# Mutating a nanobody against a LytR/AlgR family response regulator

The target was a DNA-binding LytR/AlgR family response regulator from Flavobacteriaceae.

Target sequence: MKNLIIAFSGKNKIQYIQGLKDYLKIYVSHSPKPILTLMSFREINDKVSSQQFFRVHKSFIINASHIEAIQKSKIIIGKIRIPIGESYRADFLHRLGLK

Starting nanobody, numbered sequentially along the chain: QVQLQESGGGLVQPGGSLRLSCAASGRTLRIISMSWFRQAPGKEREFVAVAFRSGGRTFYADSVQGRFTVSRDDAKNTVYLQMNSLKPEDTAVYYCAILALLPDDVAYRYWGQGTQVTVSS

This is the structural model for those sequences.
């Protein structure tokens, strides 16, 4: 819980969030290890801005401020290639102002 | 071909202000976002601020929130960073970046060459 409070105090350091069954991995800038938390995507959406954080896949929420490239079906953040789920693509592009 | 040119850097005393500008050169660009990053000696490049094209959305690093203001002039493809209440910790090379839309829903981030900001007595 304390690590989660620290992460949300510096929301702009969050690069992306990955879902694993009952856990989330929260990846922050300049940290080799993610923050692990028992939380659903529904719960984390209440803690981050939907204008900055976008659900792009059943298993991923990304921070739009950290996008380095979009290559058709992938979002590039740092060294990580994050898939764009088919059902999330239209909403994602719309929110970026692309459609 | 996308070229970014930063300007406005320099030497300023603590508590002072600077305004950075960055113009994207080229004919027509579809720019999703325009951003500022900085890199201090011995540190990794860090996010400072971003302005998205749509809705006037802006976001700031915690370390600059309330002191820096990012804005953009879309007619000129130019982003600005108004830096107030400058501290020695703000000393860095400041880089402009854009996330530009290409055909087939492909986007890439392009970087400027950087401009030095030094806050010192």
């Amino acid at each position: 819980m304390k690590n989660l409070i620290i992460a949300f105090s510096g929301k702009n350091k969050i690069q992306y969030i990955q879902g694993l069954k009952d856990y989330l991995k929260i990846y922050v800038s300049h940290s080799p290890k993610p923050i692990l938390t028992l939380m659903s995507f529904r719960e984390i959406n209440d803690k981050v801005s939907s204008q900055q954080f976008f659900r792009v896949h059943k298993s991923f929420i990304i921070n739009a401020s950290h996008i380095e490239a979009i290559q058709k079906s992938k979002i590039i953040i740092g060294k990580i290639r994050i898939p764009i789920g088919e059902s999330y693509r239209a909403d994602f592009l719309h929110r970026l102002g692309l459609k | 071909q996308v070229q970014l040119q930063e300007s406005g850097g320099g030497l300023v005393q603590p508590g002072g202000s600077l305004r950075l500008s960055c113009a994207a050169s080229g004919r027509t660009l579809r720019i999703i976002s325009m951003s500022w990053f900085r890199q201090a000696p011995g540190k990794e490049r860090e996010f400072v601020a971003v302005a998205f094209r749509s809705g006037g959305r802006t976001f700031y690093a915690d370390s600059v929130q309330g002191r820096f203001t990012v804005s953009r002039d879309d007619a000129k493809n130019t982003v600005y960073l108004q830096m107030n209440s400058l501290k020695p910790e703000d000393t860095a090379v400041y880089y402009c970046a854009i996330l530009a839309l290409l055909p087939d829903d492909v986007a890439y981030r392009y970087w400027g060459q950087g401009t030095q900001v030094t806050v010192s007595s």

All structures and binding outcomes here are predictions from modeled complexes, not measurements.

## Variant 1: Y108L

With Y108L, the nanobody was predicted to bind about as strongly as its parent sequence, which was retained. The CDR3 tyrosine had packed against target A69, whereas leucine only grazed E68, A69 and Q71. The aromatic ring therefore seemed dispensable.

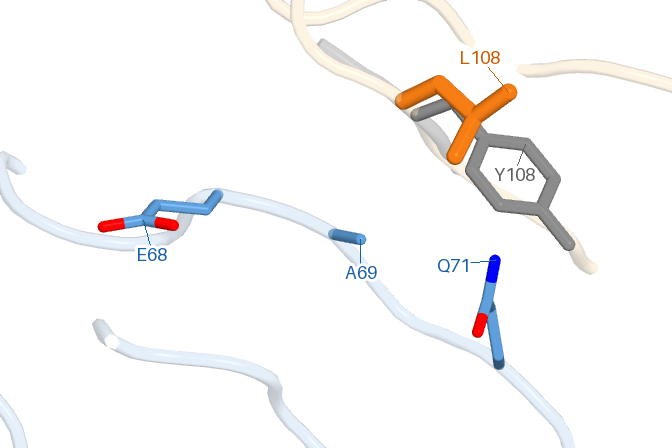
Y108L near target E68, A69 and Q71, with the old side chain in gray, the new one in orange and target residues in blue. Each close-up shows one of several predicted models, with close polar atoms joined by dashes; some don't hold up in repeat predictions, and the text doesn't count them.

## Variant 2: F52W

F52W gave stronger predicted binding and became the parent sequence. In CDR2, phenylalanine had packed against target A64. Tryptophan also reached F54 and L96, suggesting that its larger ring filled this hydrophobic patch better.

Elsewhere, nanobody F37, F47 and F59 gained packing against target S65, Q52 and S49, respectively. Hydrogen bonds from nanobody E44, R57 and Y60 to target H30, Q51 and N12 were lost, yet the exchange was favorable overall.

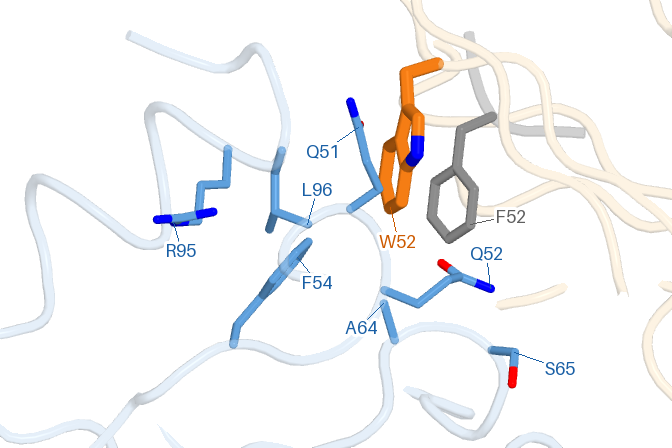
F52W with target residues including F54, A64 and L96.

## Variant 3: V50N, W52N, R57D, R109H

The combined effect of V50N, W52N, R57D and R109H on predicted binding was strongly unfavorable, and the parent stayed. The model could not place this variant reliably. The mutations removed the tryptophan ring and the arginine side chains that had hydrogen-bonded to the target backbone, R57 at R95 and R109 at A64 and I67. Any of these losses could have mattered.

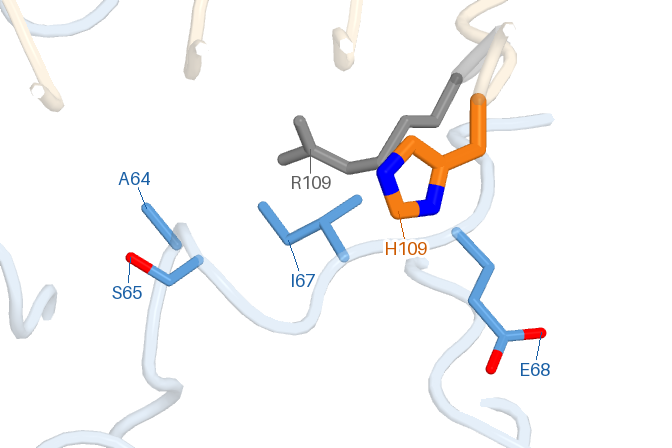
R109H with target A64, S65, I67 and E68.

## Variant 4: I32V

Carrying I32V, the nanobody was expected to bind less strongly, so isoleucine was kept. Both side chains packed against target L96 and L98 from CDR1. Valine is one carbon smaller and probably fitted these leucines less snugly, even though its contact partners were unchanged.

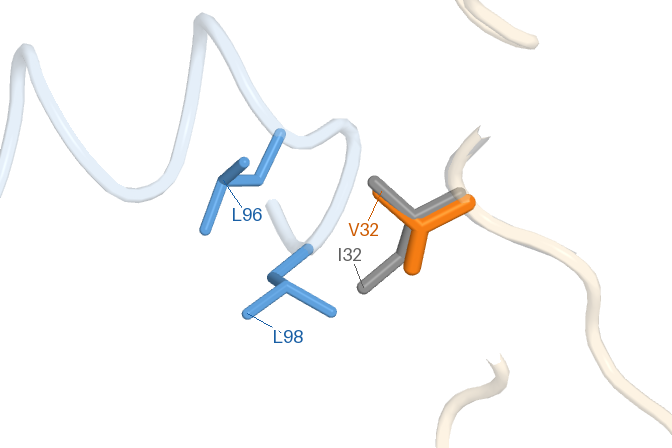
I32V beside target L96 and L98.

## Variant 5: I32R

I32R bound far more weakly than the parent in the model and was dropped. Arginine hydrogen-bonded to the backbone of target G97 and packed against G97 and L98, but gave up L96. Nanobody W52 also lost target F54, while A107 gained L98. The new hydrogen bond apparently could not compensate for replacing a well-fitted hydrophobic side chain with a charged one.

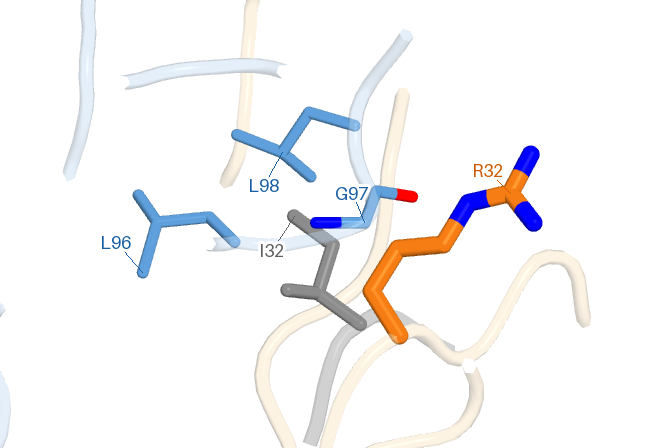
I32R with target L96, G97 and L98.

## Variant 6: D105P

D105P was unfavorable for predicted binding and was not kept. This CDR3 aspartate had formed a salt bridge with target R89 in the starting design, but in the current parent it only brushed I70, as did proline. The contacts did not explain the decline, though proline may have constrained the loop.

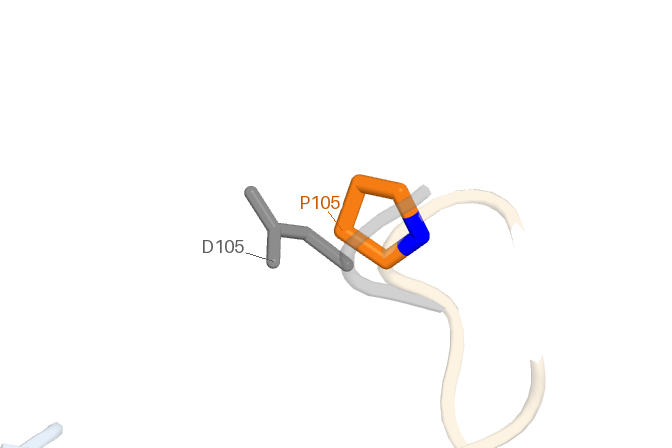
D105P, with no target residue close enough to be drawn.

## Variant 7: L99V, L101W, A107V, R109W

With L99V, L101W, A107V and R109W in CDR3, predicted binding was far weaker, and the parent stood. No dependable binding arrangement emerged. In the parent, L99 and L101 lay lightly against target I67 and L98, while A107 and R109 made backbone-to-backbone hydrogen bonds with I70 and E68. The combination may have disturbed this pairing with the target's strand, but no single mutation could be blamed.

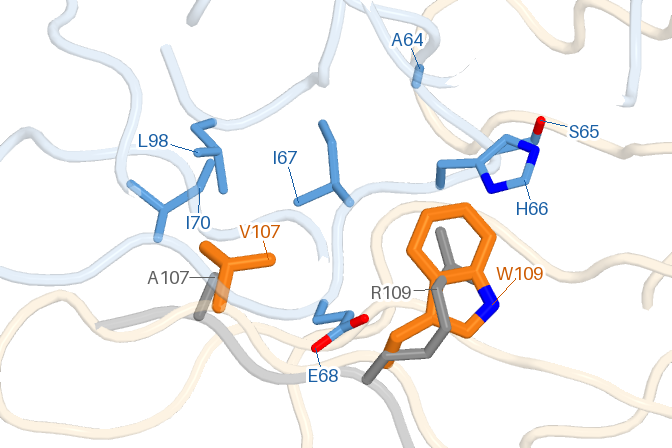
R109W and A107V with target residues including I67, E68 and I70.

## Variant 8: R109N

R109N was computed to bind much more weakly than the parent and was discarded. Asparagine preserved the backbone pairing and packing with target E68, along with the hydrogen bond to the I67 backbone. It lost the bond to the A64 backbone. Arginine's reach, and perhaps its positive charge near E68, thus appeared important.

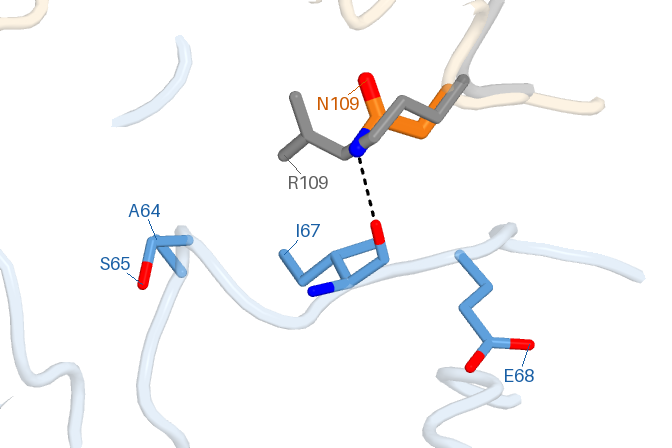
R109N with target A64, S65, I67 and E68.

## Variant 9: R57Q

R57Q had an unfavorable effect on modeled binding, so arginine remained. The CDR2 arginine had hydrogen-bonded to the backbone of target R95, whereas the shorter, neutral glutamine made only marginal contact with Q51. Lost length, charge or hydrogen bonding could each have accounted for the decline.

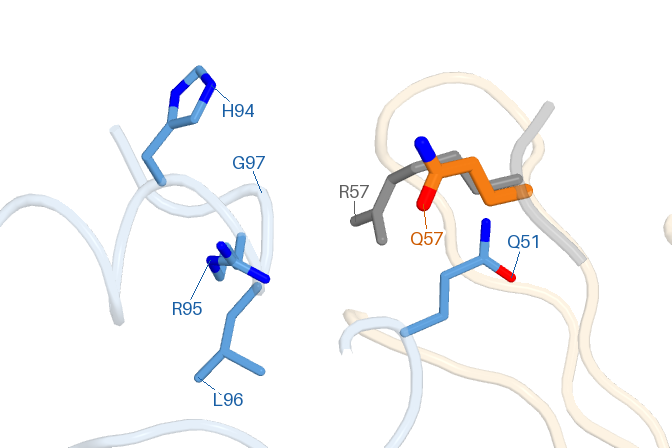
R57Q with target residues including Q51 and R95.

## Variant 10: V106Q

With V106Q, the nanobody was expected to bind about as well as before, and the parent was unchanged. Valine and glutamine both merely skimmed target I70 and Q71. This CDR3 side chain seemed peripheral enough to be either hydrophobic or polar.

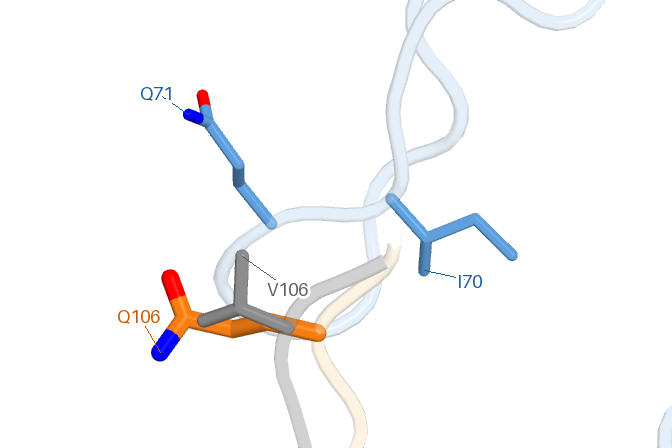
V106Q near target I70 and Q71.

## Variant 11: W52V, L99I, V106N, A107W

The variant with W52V, L99I, V106N and A107W showed far weaker predicted binding and was set aside. Its position on the target was uncertain. Valine removed the ring that had covered target F54, A64 and L96, while the new tryptophan added bulk where CDR3 paired with I70. Both were plausible causes, but neither was isolated.

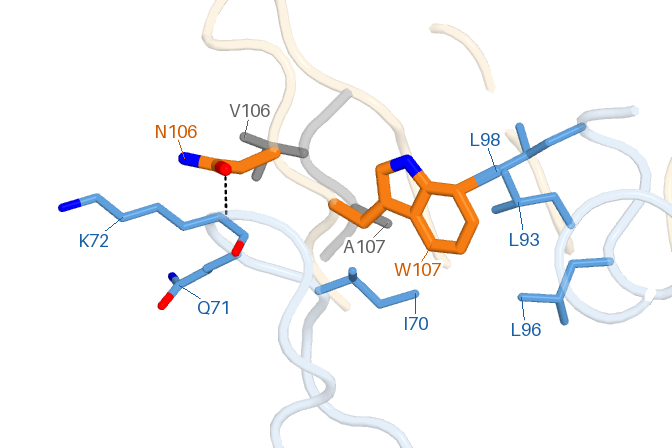
A107W and V106N with target residues including I70, Q71 and L98.

## Variant 12: V50Y, R53H, A107P, R109L

Together, V50Y, R53H, A107P and R109L were strongly unfavorable in the prediction, which yielded no reliable complex, and the parent stayed. Nanobody V50 and R53 had made little or no target contact. However, proline lacks a backbone NH and could have disrupted pairing with target I70, and leucine could not reproduce the side-chain hydrogen bonds of R109.

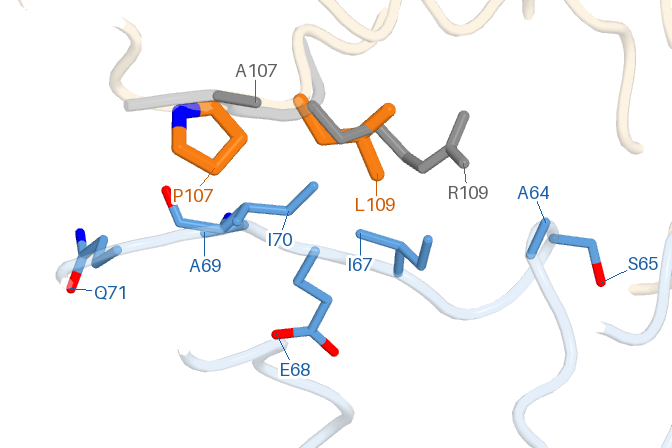
A107P and R109L, laid onto the parent's pose, with target residues including I67, E68 and I70.

## Variant 13: A107V

With A107V alone, the nanobody was predicted to bind more strongly, and this became the parent sequence. Like alanine, valine paired with the backbone of target I70 and packed against that residue. Its branched side chain favors an extended backbone and offers more hydrophobic surface, either of which may have helped. Framework F47 also gained a backbone hydrogen bond to target N12.

Variant 7 had included this same mutation, showing how a combination can hide a useful change.

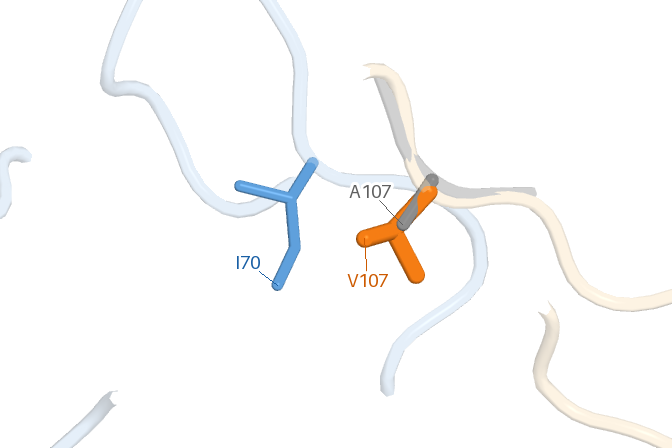
A107V beside target I70.

## Variant 14: R30K, R53K, S54F, R57K

The variant carrying R30K, R53K, S54F and R57K roughly matched the parent in predicted binding and was not adopted. In CDR1, K30 kept arginine's hydrogen bond to the target G97 backbone and its packing against L98. In CDR2, position 53 still had no stable contact, the new phenylalanine packed against target H94 and G97, and K57 traded the bond to R95 for packing against Q51. These changes may have been individually minor or may have canceled out.

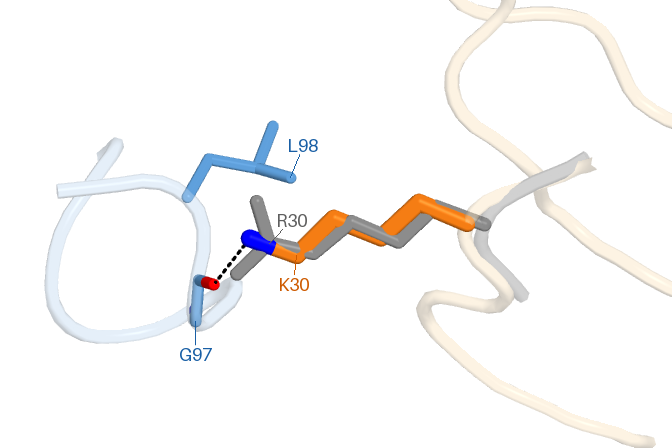
R30K with target G97 and L98.

## Variant 15: R30G

R30G had essentially no effect on predicted binding, and the parent was retained. Glycine lost both the hydrogen bond to target G97 and the packing against L98. A contact can evidently appear in a model yet contribute little, perhaps because an exposed arginine interacts nearly as well with water.

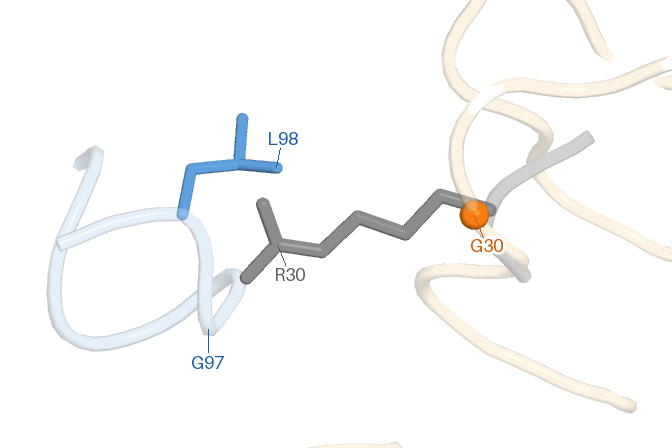
R30G near target G97 and L98.

## Variant 16: T28I, S54A, G56R, Y108K

With T28I, S54A, G56R and Y108K, the nanobody was predicted to bind more strongly, and all were carried into the new parent sequence. Position 28 in CDR1 and position 56 in CDR2 had no lasting target contact before or after. A54 grazed target H94 through G97, where serine had brushed only G97. K108 gave up tyrosine's packing against A69 and lightly touched E68 and A69.

Elsewhere, nanobody L99 gained packing against target I67, while F47 lost its hydrogen bond to N12 and its packing against S65. Lysine's charge may have suited E68, but the contacts offered no clear explanation, and the credit belonged to the group.

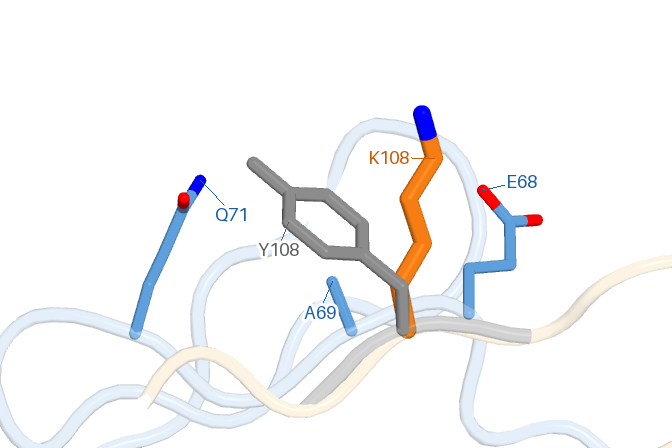
Y108K near target E68, A69 and Q71.

## Variant 17: R57K

R57K bound about as strongly as the parent in the model, so arginine stayed. By now R57 only grazed target Q51 and R95, and lysine packed against Q51. Given the earlier decline with glutamine, a long, positive side chain may have mattered more than a particular hydrogen bond, although the parents differed.

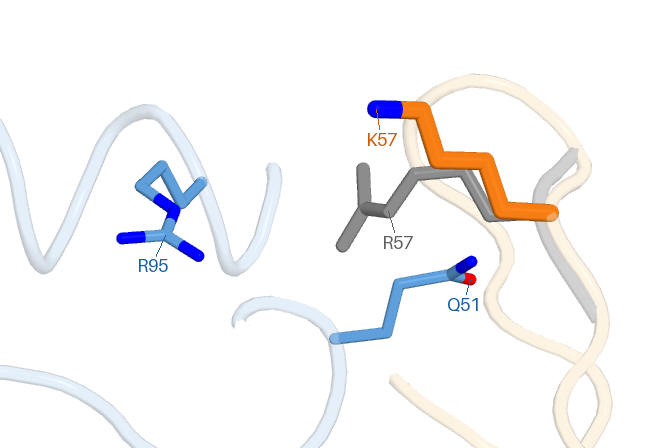
R57K with target Q51 and R95.

## Variant 18: R57N, T58S, F59I, R109Y

R57N, T58S, F59I and R109Y were jointly very unfavorable for predicted binding and were rejected. The model found no convincing placement. Nanobody R57 and T58 had made only light contacts, but F59 had packed against target S49, Q51 and Q52, and R109 had bonded to the A64 and I67 backbone. The result was consistent with the sensitivity of position 109 without isolating it.

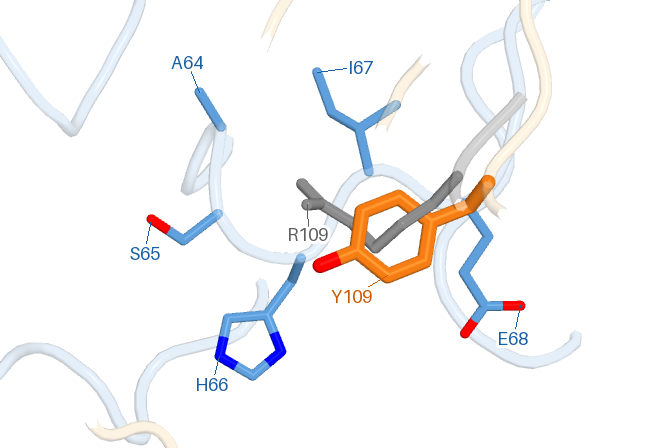
R109Y with target residues including A64, I67 and E68.

## Variant 19: R30L, W52I, T58H, V107D

With R30L, W52I, T58H and V107D, the nanobody was expected to bind far less strongly, and the parent remained. No trustworthy complex was obtained. R30 had earlier seemed dispensable, and T58 only brushed target Q51. Likelier causes were the loss of W52, which packed against target F54, A64 and L96 and bonded to the Q51 backbone, and the placement of a negative charge beside hydrophobic I70.

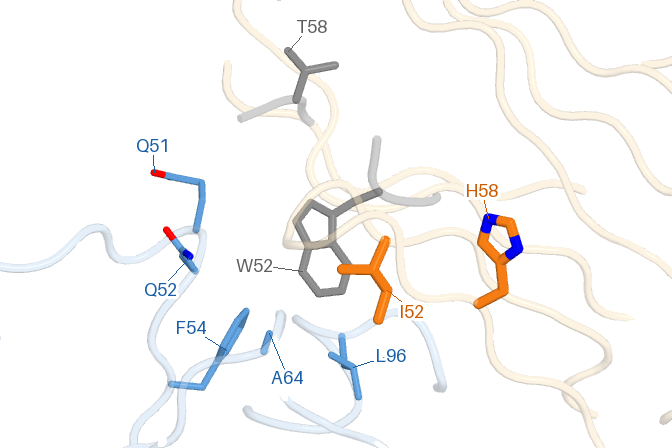
W52I and T58H with target residues including Q51, F54, A64 and L96.

## The resulting design

The best design was variant 16, which combined F52W and A107V with T28I, S54A, G56R and Y108K. It was predicted to bind far more strongly than the starting nanobody, with a confidently modeled interface.

Final sequence: QVQLQESGGGLVQPGGSLRLSCAASGRILRIISMSWFRQAPGKEREFVAVAWRAGRRTFYADSVQGRFTVSRDDAKNTVYLQMNSLKPEDTAVYYCAILALLPDDVVKRYWGQGTQVTVSS

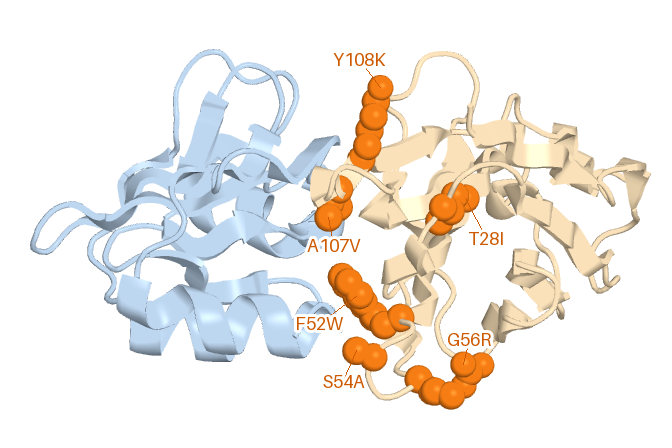
The final complex, with the target in pale blue, the nanobody in pale orange and side chains that differ from the start as orange spheres.

## What this target wants from a binder

The predictions favored well-fitted hydrophobic side chains: tryptophan at nanobody position 52 against target F54, A64 and L96, and isoleucine at 32 against L96 and L98. They also favored CDR3 pairing with the target's strand at E68 and I70, with valine at 107 against I70 and arginine at 109 reaching the backbone of A64 and I67.

Nanobody F37, E44, F47, F59, L99 and L101 supplied further packing, though none was mutated alone. Position 57 appeared to prefer arginine or lysine, while positions 30, 106 and 108 tolerated quite different side chains.

The predictions argued against a smaller or charged residue at 32, glutamine at 57, proline at 105 and a short, neutral residue at 109. Every combination that replaced W52 or R109 also fared much worse in the models, so these are positions to preserve.